Editing a nanobody against a DUF4143 domain-containing protein

The target, a DUF4143 domain-containing protein or one domain of it: MQSSAEVDILYPHQGIVIPIEIKSGSTGSLKSLHQFIDVSDHPYAIRMYAGKFNLERAMTPGKKPYLLLNLPYYLGTLLPLYAEWLITQKL

The starting binder, a nanobody: QVQLVESGGGLVQPGGSLRLSCAASRSISDFEFVGWYRQAPGKERESVASHFVFDIIYYADSVKGRFTISRDNAKNTVYLQMNSLKPEDTAVYYCTTTGGDRRGRSWGQGTQVTVSS

Backbone model:
Amino acid sequence: MQSSAEVDILYPHQGIVIPIEIKSGSTGSLKSLHQFIDVSDHPYAIRMYAGKFNLERAMTPGKKPYLLLNLPYYLGTLLPLYAEWLITQKL
Amino acid sequence: QVQLVESGGGLVQPGGSLRLSCAASRSISDFEFVGWYRQAPGKERESVASHFVFDIIYYADSVKGRFTISRDNAKNTVYLQMNSLKPEDTAVYYCTTTGGDRRGRSWGQGTQVTVSS
Repeated sequence: MQSSAEVDILYPHQGIVIPIEIKSGSTGSLKSLHQFIDVSDHPYAIRMYAGKFNLERAMTPGKKPYLLLNLPYYLGTLLPLYAEWLITQKL
Repeated sequence: QVQLVESGGGLVQPGGSLRLSCAASRSISDFEFVGWYRQAPGKERESVASHFVFDIIYYADSVKGRFTISRDNAKNTVYLQMNSLKPEDTAVYYCTTTGGDRRGRSWGQGTQVTVSS
């Protein structure tokens, strides 16, 4: 039903599933992540990449607003901390 | 766990300033996260300012440029400097931490900030 099989990680956290994309650079397609968010009942997503820490207010091509946490790779072992923090953020 | 006690709240005019303090019962130098949240009547608790390891700091858009989180490890205290206060900043402000002695998140009891003419 969902296209979630193309998202790199499906991270269960406190009753929701947060889609996580892992990119080799600071750019790249978020198509699978957007497809997941379009059918999700929550607005939270994570991109792990080689850029700076940043919480971004983003929009899917379907015009659904969401929160994208851009998480540098060197913080990856702290993912549970950042996920817990992320779900307290508001659009 | 760690005990957190907020202070410094009060009644202030629009445009005024307050500094909130959060005293911790133990050293804060090894905390992975310290932060300030607020909750206005009838609203959900929201993050205001966050200070993670490696000096990564995040502010909610509504307070950027007006609020500053800082910490004094020698005094085991976290601060929130609030400038250019607006009525919309009226809320109970909570200090919170994660890390230090274990997995759970610790919260203070809160301090009321009221911005009113």

The site combines the target's helical residues Y74, L75, P80, L81, Y82, E84, W85 and T88, strand residues L55 and R57, and loop residues F53, L78, Q89 and K90. Numbering is sequential along each chain and follows no antibody scheme. Every structure and binding outcome here is computed rather than measured. Each design is made from, and compared with, the best design so far.

Problem. Does F52V leave predicted binding unchanged?

Solution. No, predicted binding goes down sharply. F52, in the binder's CDR2, rests against target L81, Y82 and W85. With valine the nanobody has no reliable placement, perhaps because a short branch cannot span the surface a ring covers.

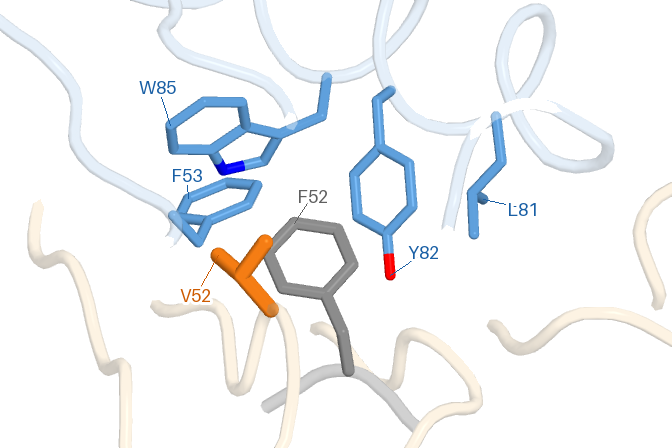
F52V beside target F53, L81, Y82 and W85, with the old side chain gray, the new one orange and target residues blue. Only one of the repeated predictions is pictured each time, with dashes for its possible hydrogen bonds; the description keeps to bonds found in a majority of the models.

Problem. Classify the effect of S50Q on predicted affinity: enhancing, neutral or detrimental?

Solution. Strongly detrimental, as computed. The CDR2 serine touches target W85 and hydrogen-bonds to it. Glutamine leaves the complex uncertain, suggesting little room for a longer polar side chain.

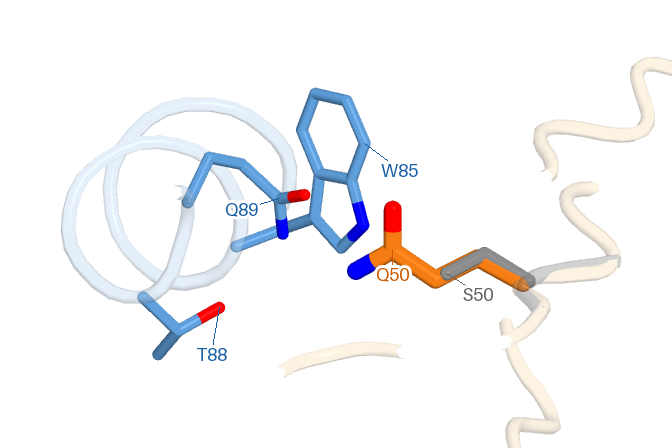
S50Q overlaid on the earlier pose, with target W85, T88 and Q89.

Problem. Predict the direction in which Y58T shifts affinity.

Solution. Downward; affinity is expected to drop steeply. Y58 in CDR2 lies against target L55 and W85. Threonine keeps a hydroxyl yet gives no dependable pose, so the ring's reach and flat face probably matter.

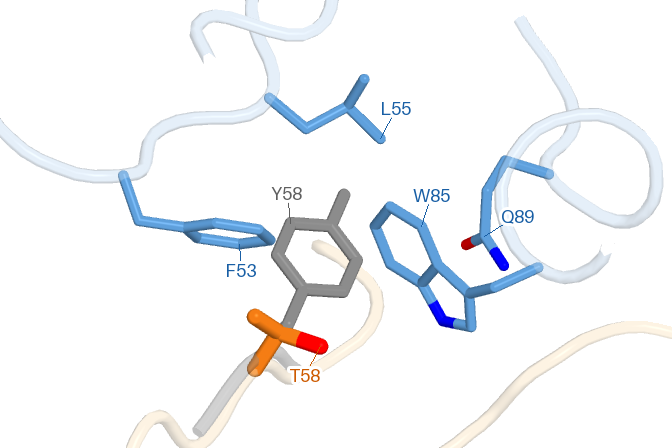
Y58T overlaid on the earlier pose, with target F53, L55, W85 and Q89.

Problem. Does S50K leave modelled binding unchanged?

Solution. No, modelled binding falls a long way. Serine fits against target W85, whereas the lysine design cannot be placed with confidence. Burying a long, charged side chain there is probably costly.

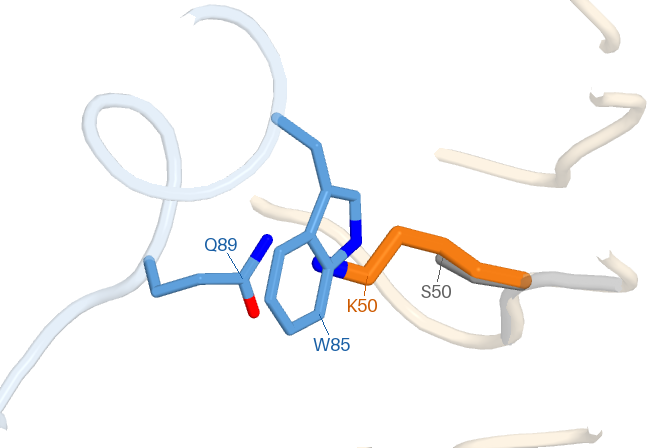
S50K overlaid on the earlier pose, with target W85 and Q89.

Problem. Is F52I enhancing, neutral or detrimental for predicted affinity?

Solution. Severely detrimental in the prediction. The ring's contacts with target L81, Y82 and W85 give way to an unresolved interface. Isoleucine is also hydrophobic, so that property alone seems insufficient.

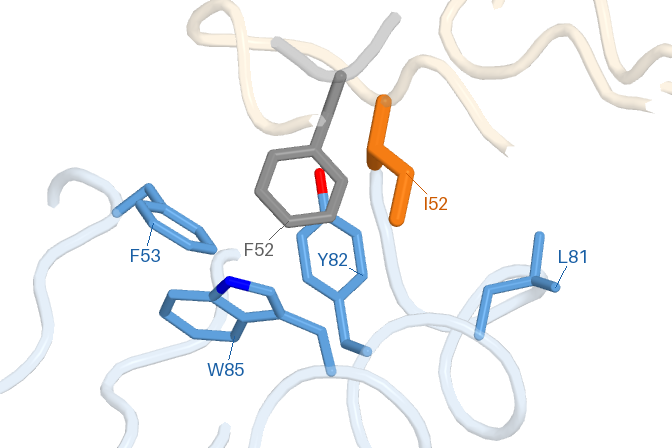
F52I with target F53, L81, Y82 and W85.

Problem. Predict which way S50M shifts affinity.

Solution. Downward; predicted affinity drops. Methionine still touches target W85 but loses serine's hydrogen bond, and binder F33 loses its W85 contact. New hydrogen bonds from binder S47 to target W85 and binder Y58 to target Q89 do not compensate, nor does binder E32 meeting target L81. A flexible, nonpolar chain may suit tryptophan better than glutamine or lysine does, while still crowding it.

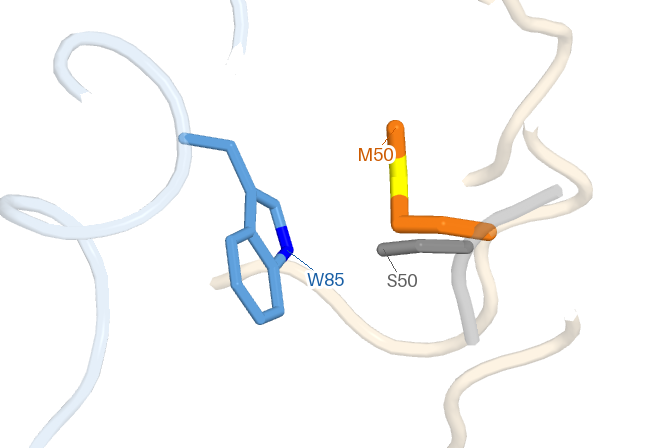
S50M with target W85.

Problem. Does F52L leave computed binding unchanged?

Solution. No, computed binding goes far down. No trustworthy pose emerges once leucine replaces the ring against target L81, Y82 and W85. Together with valine and isoleucine, this suggests a need for phenylalanine's aromatic shape.

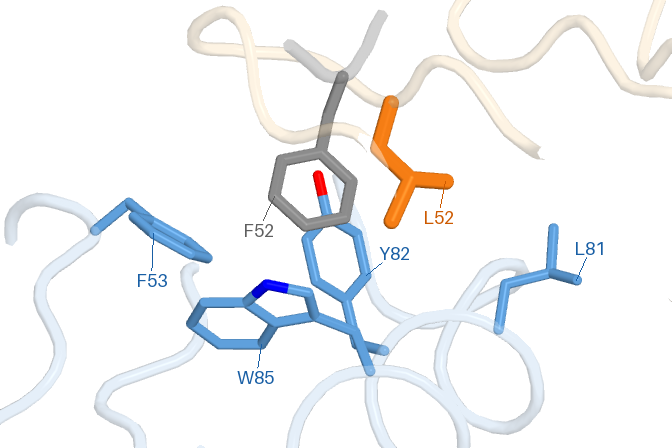
F52L with target F53, L81, Y82 and W85.

Problem. Classify G100A by predicted affinity: enhancing, neutral or detrimental?

Solution. Enhancing, as modelled, and the edit is carried forward. Neither residue at this CDR3 position touches the target consistently, so contacts do not explain the gain. Alanine may restrain a loop that glycine leaves flexible.

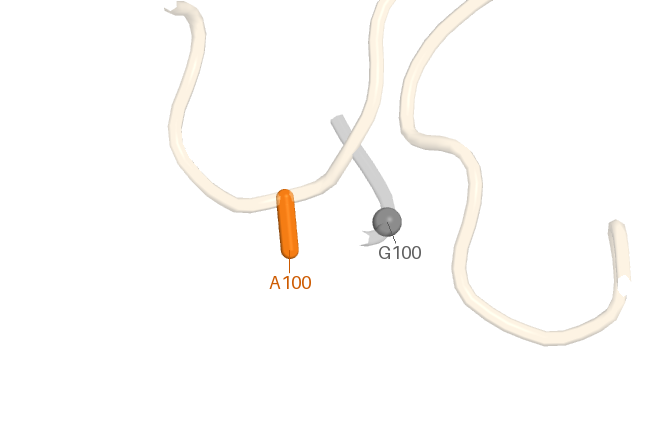
G100A, with no target residue near enough to draw.

Problem. Predict the direction in which S50G+F52Y+I56V shifts affinity.

Solution. Downward; a large drop is predicted. Within CDR2, glycine removes the hydroxyl bonded to target W85, tyrosine adds one to the ring against target L81, Y82 and W85, and valine shortens the side chain touching target F53 and L75. The pose becomes uncertain, and no single edit can be blamed.

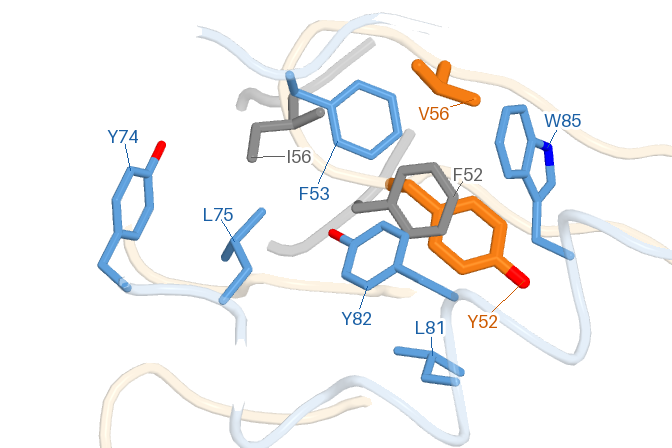
F52Y+I56V with target F53, L75, L81, Y82 and W85.

Problem. Does F54Y leave predicted binding unchanged?

Solution. No, predicted binding goes up, and F54Y is kept. In the preceding best design, this CDR2 phenylalanine touches target L75; tyrosine reaches both L75 and Y74. Binder S47 regains a hydrogen bond to target Q89, while binder R102 leaves target L78. A ring with a polar tip may suit a partly exposed spot.

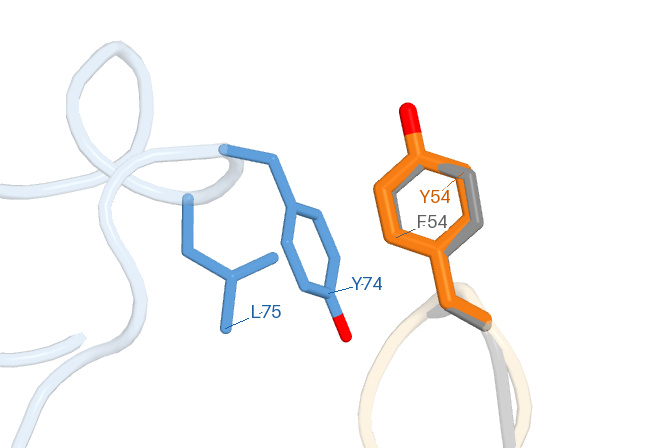
F54Y with target Y74 and L75.

Problem. Is F33L+S50K+R105H enhancing, neutral or detrimental for computed affinity?

Solution. Heavily detrimental, as computed. F33 in CDR1 contacts target L81 and W85, binder S50 bonds to that tryptophan, and R105 in CDR3 grazes target E84, W85 and T88. The edited nanobody finds no convincing position. S50K is very damaging alone and could suffice here, leaving the other edits unjudged.

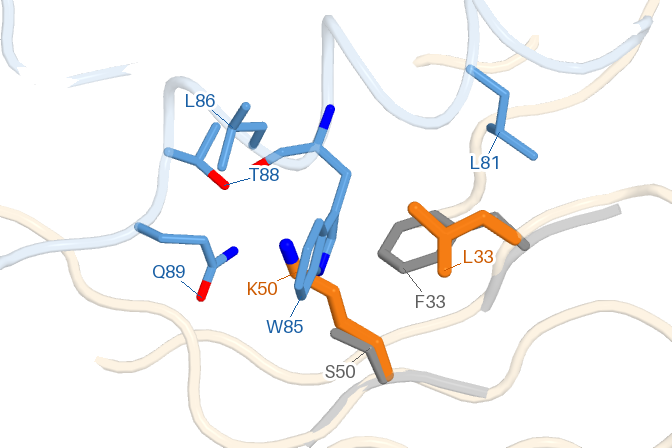
F33L+S50K overlaid on the earlier pose, with target L81, W85, T88 and Q89.

Problem. Predict which way E32I+I56L+T98I shifts affinity.

Solution. Downward; affinity is expected to drop. I32 in CDR1 settles against target L81, which glutamate only brushes, but in CDR3 I98 loosens threonine's contact with that leucine. Binder L56 retains target F53 and L75, while binder Y58 loses target F53. Added hydrophobicity apparently does not ensure a better fit, though the edits cannot be separated.

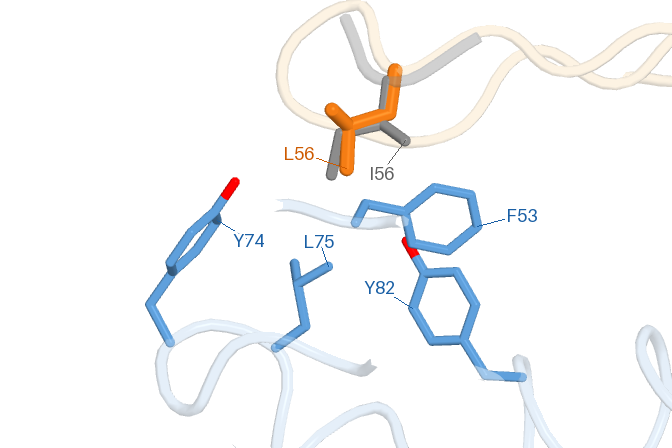
I56L with target F53, Y74, L75 and Y82.

Problem. Does E32G+T98L+R102G leave modelled binding unchanged?

Solution. No, modelled binding goes up, and all three edits are kept. L98 preserves threonine's contact with target L81 and adds E84, while binder position 32 remains marginal. G102 in CDR3 gives up arginine's hydrogen bond to the target T77 backbone and only skims the surface. Binder Y37 gains a hydrogen bond to target Q89, and binder Y54 loses target Y74. Leucine's longer reach may help, but the credit belongs to the set.

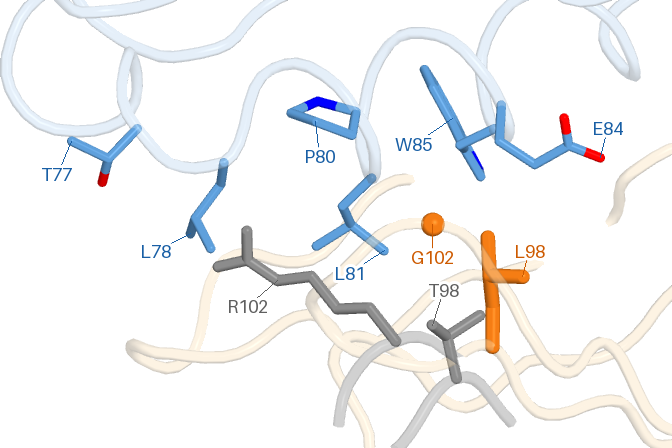
T98L+R102G with target T77, P80, L81 and E84.

Problem. Classify I56T by predicted affinity: enhancing, neutral or detrimental?

Solution. About neutral in the prediction, so isoleucine stays. Threonine keeps the contact with target F53, although it and binder Y54 both lose target L75. Being branched like isoleucine, it may preserve enough of the packing.

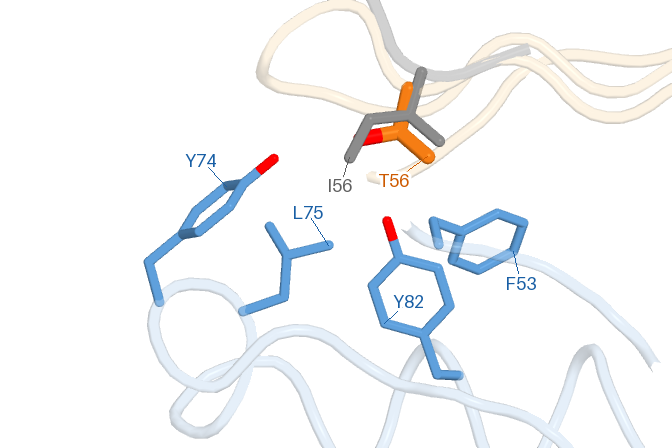
I56T with target F53, Y74, L75 and Y82.

Problem. Predict the direction in which V53P+L98T+D101S shifts affinity.

Solution. Downward; computed affinity drops. P53 in CDR2 meets target L78 and L81, where valine only grazes L78, and CDR3 position 101 stays peripheral. However, T98 scarcely reaches leucine's partners, target L81 and E84, and binder D61 loses its salt bridge to target R57. These losses may outweigh the gains, which include binder F33 touching target L81 and binder R105 pairing with target E84. No edit is isolated.

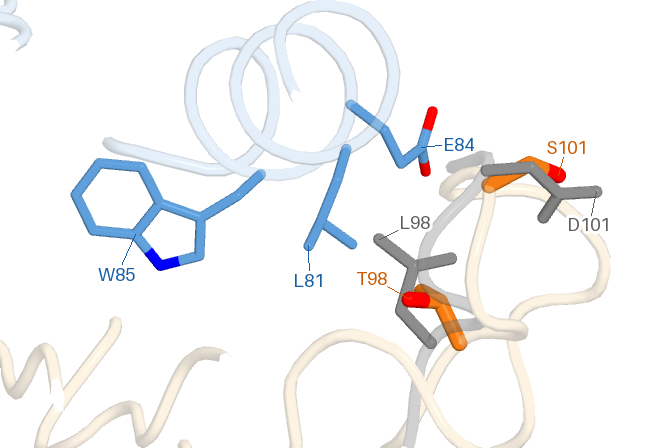
L98T+D101S with target L81, E84 and W85.

Problem. Does Y54R leave predicted binding unchanged?

Solution. Yes, predicted binding is roughly unchanged, and tyrosine stays. Its ring rests on target L75 and L78, whereas arginine only brushes Y74 and L75. The contacts do not explain why this costs so little, though partial exposure to water would help accommodate a charge.

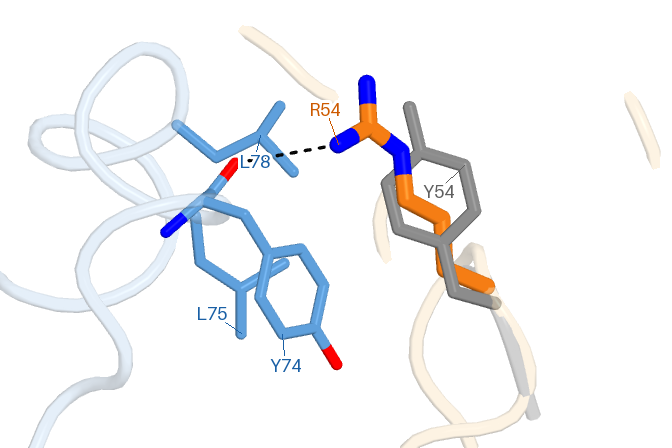
Y54R with target Y74, L75 and L78.

Problem. Is Y58W+D101W+G102E enhancing, neutral or detrimental for modelled affinity?

Solution. Detrimental, as modelled. W58 keeps tyrosine's partners, target F53, L55 and W85, while W101 and E102 lose the light contacts around target P80 and L81. The hydrogen bond from binder Y37 to target Q89 and the salt bridge from binder D61 to target R57 disappear. Extra bulk may shift the framework, but which edit is responsible is unclear.

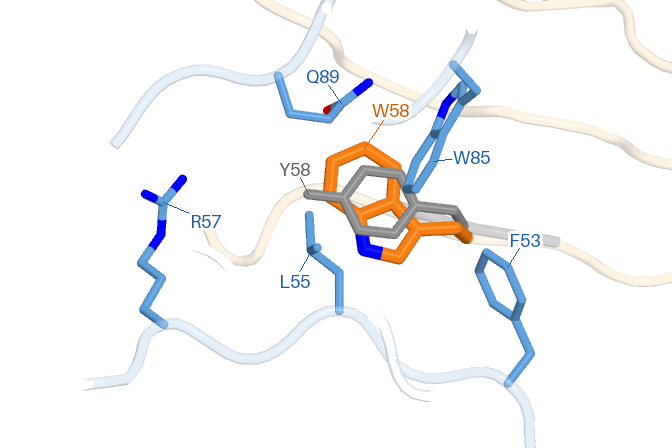
Y58W with target F53, L55, R57, W85 and Q89.

Problem. Predict which way F33P+Y54S+Y58D shifts affinity.

Solution. Downward; predicted affinity drops greatly. The binder loses rings that cover target W85 (from position 33), L75 and L78 (from 54), and F53, L55 and W85 (from 58), and no clear pose remains. Given Y58T, losing that last ring might be enough, but the individual shares are unknown.

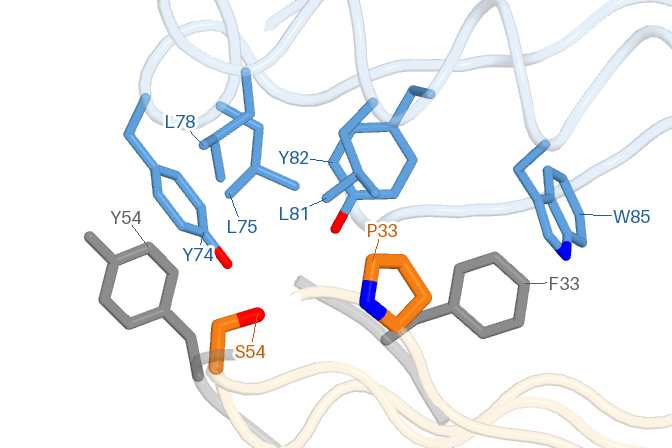
F33P+Y54S overlaid on the earlier pose, with target L75, L78, L81 and W85.

Problem. Does I56G leave computed binding unchanged?

Solution. No, computed binding goes down. Isoleucine covers target F53 and L75; glycine hardly reaches F53. Binder Y54 also loses target L75, although binder D55 now touches target Y74 and L75 and hydrogen-bonds to Y74. Since threonine is tolerated, the position seems to need some side chain against target F53.

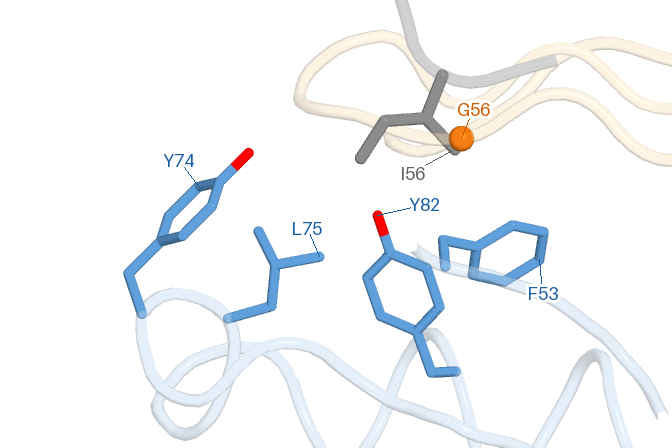
I56G with target F53, Y74, L75 and Y82.

The best design overall carries E32G+F54Y+T98L+G100A+R102G. It has a confidently modelled interface and is predicted to bind far better than the starting nanobody.

Its sequence: QVQLVESGGGLVQPGGSLRLSCAASRSISDFGFVGWYRQAPGKERESVASHFVYDIIYYADSVKGRFTISRDNAKNTVYLQMNSLKPEDTAVYYCTTLGADGRGRSWGQGTQVTVSS

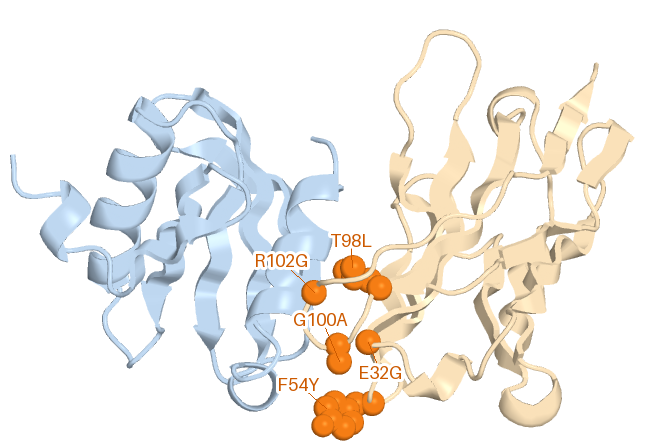
The final complex, with the target pale blue, the binder pale orange and side chains that differ from the start as orange spheres.

The predictions favor a binder whose CDR2 fits closely around target W85 and its hydrophobic neighbours. That means phenylalanine at 52 against target F53, L81, Y82 and W85, a small, hydrogen-bonding serine at 50, and tyrosine at 58 across target F53, L55 and W85. Binder F33 adds another ring against the tryptophan. Around this core, framework Y37 hydrogen-bonds to target T88 and Q89, framework S47 to target Q89, and framework E44 and D61 form salt bridges with target K90 and R57, respectively. These framework positions are never edited, so their importance is inferred.

Elsewhere the binder has more latitude. Position 54 favors tyrosine over phenylalanine and accepts arginine, and 56 takes isoleucine or threonine. Alanine is favored at 100, as is leucine at 98 in company with glycines at 32 and 102. The predictions argue against aliphatic replacements at 52, long side chains at 50, removing the ring at 58, and glycine at 56.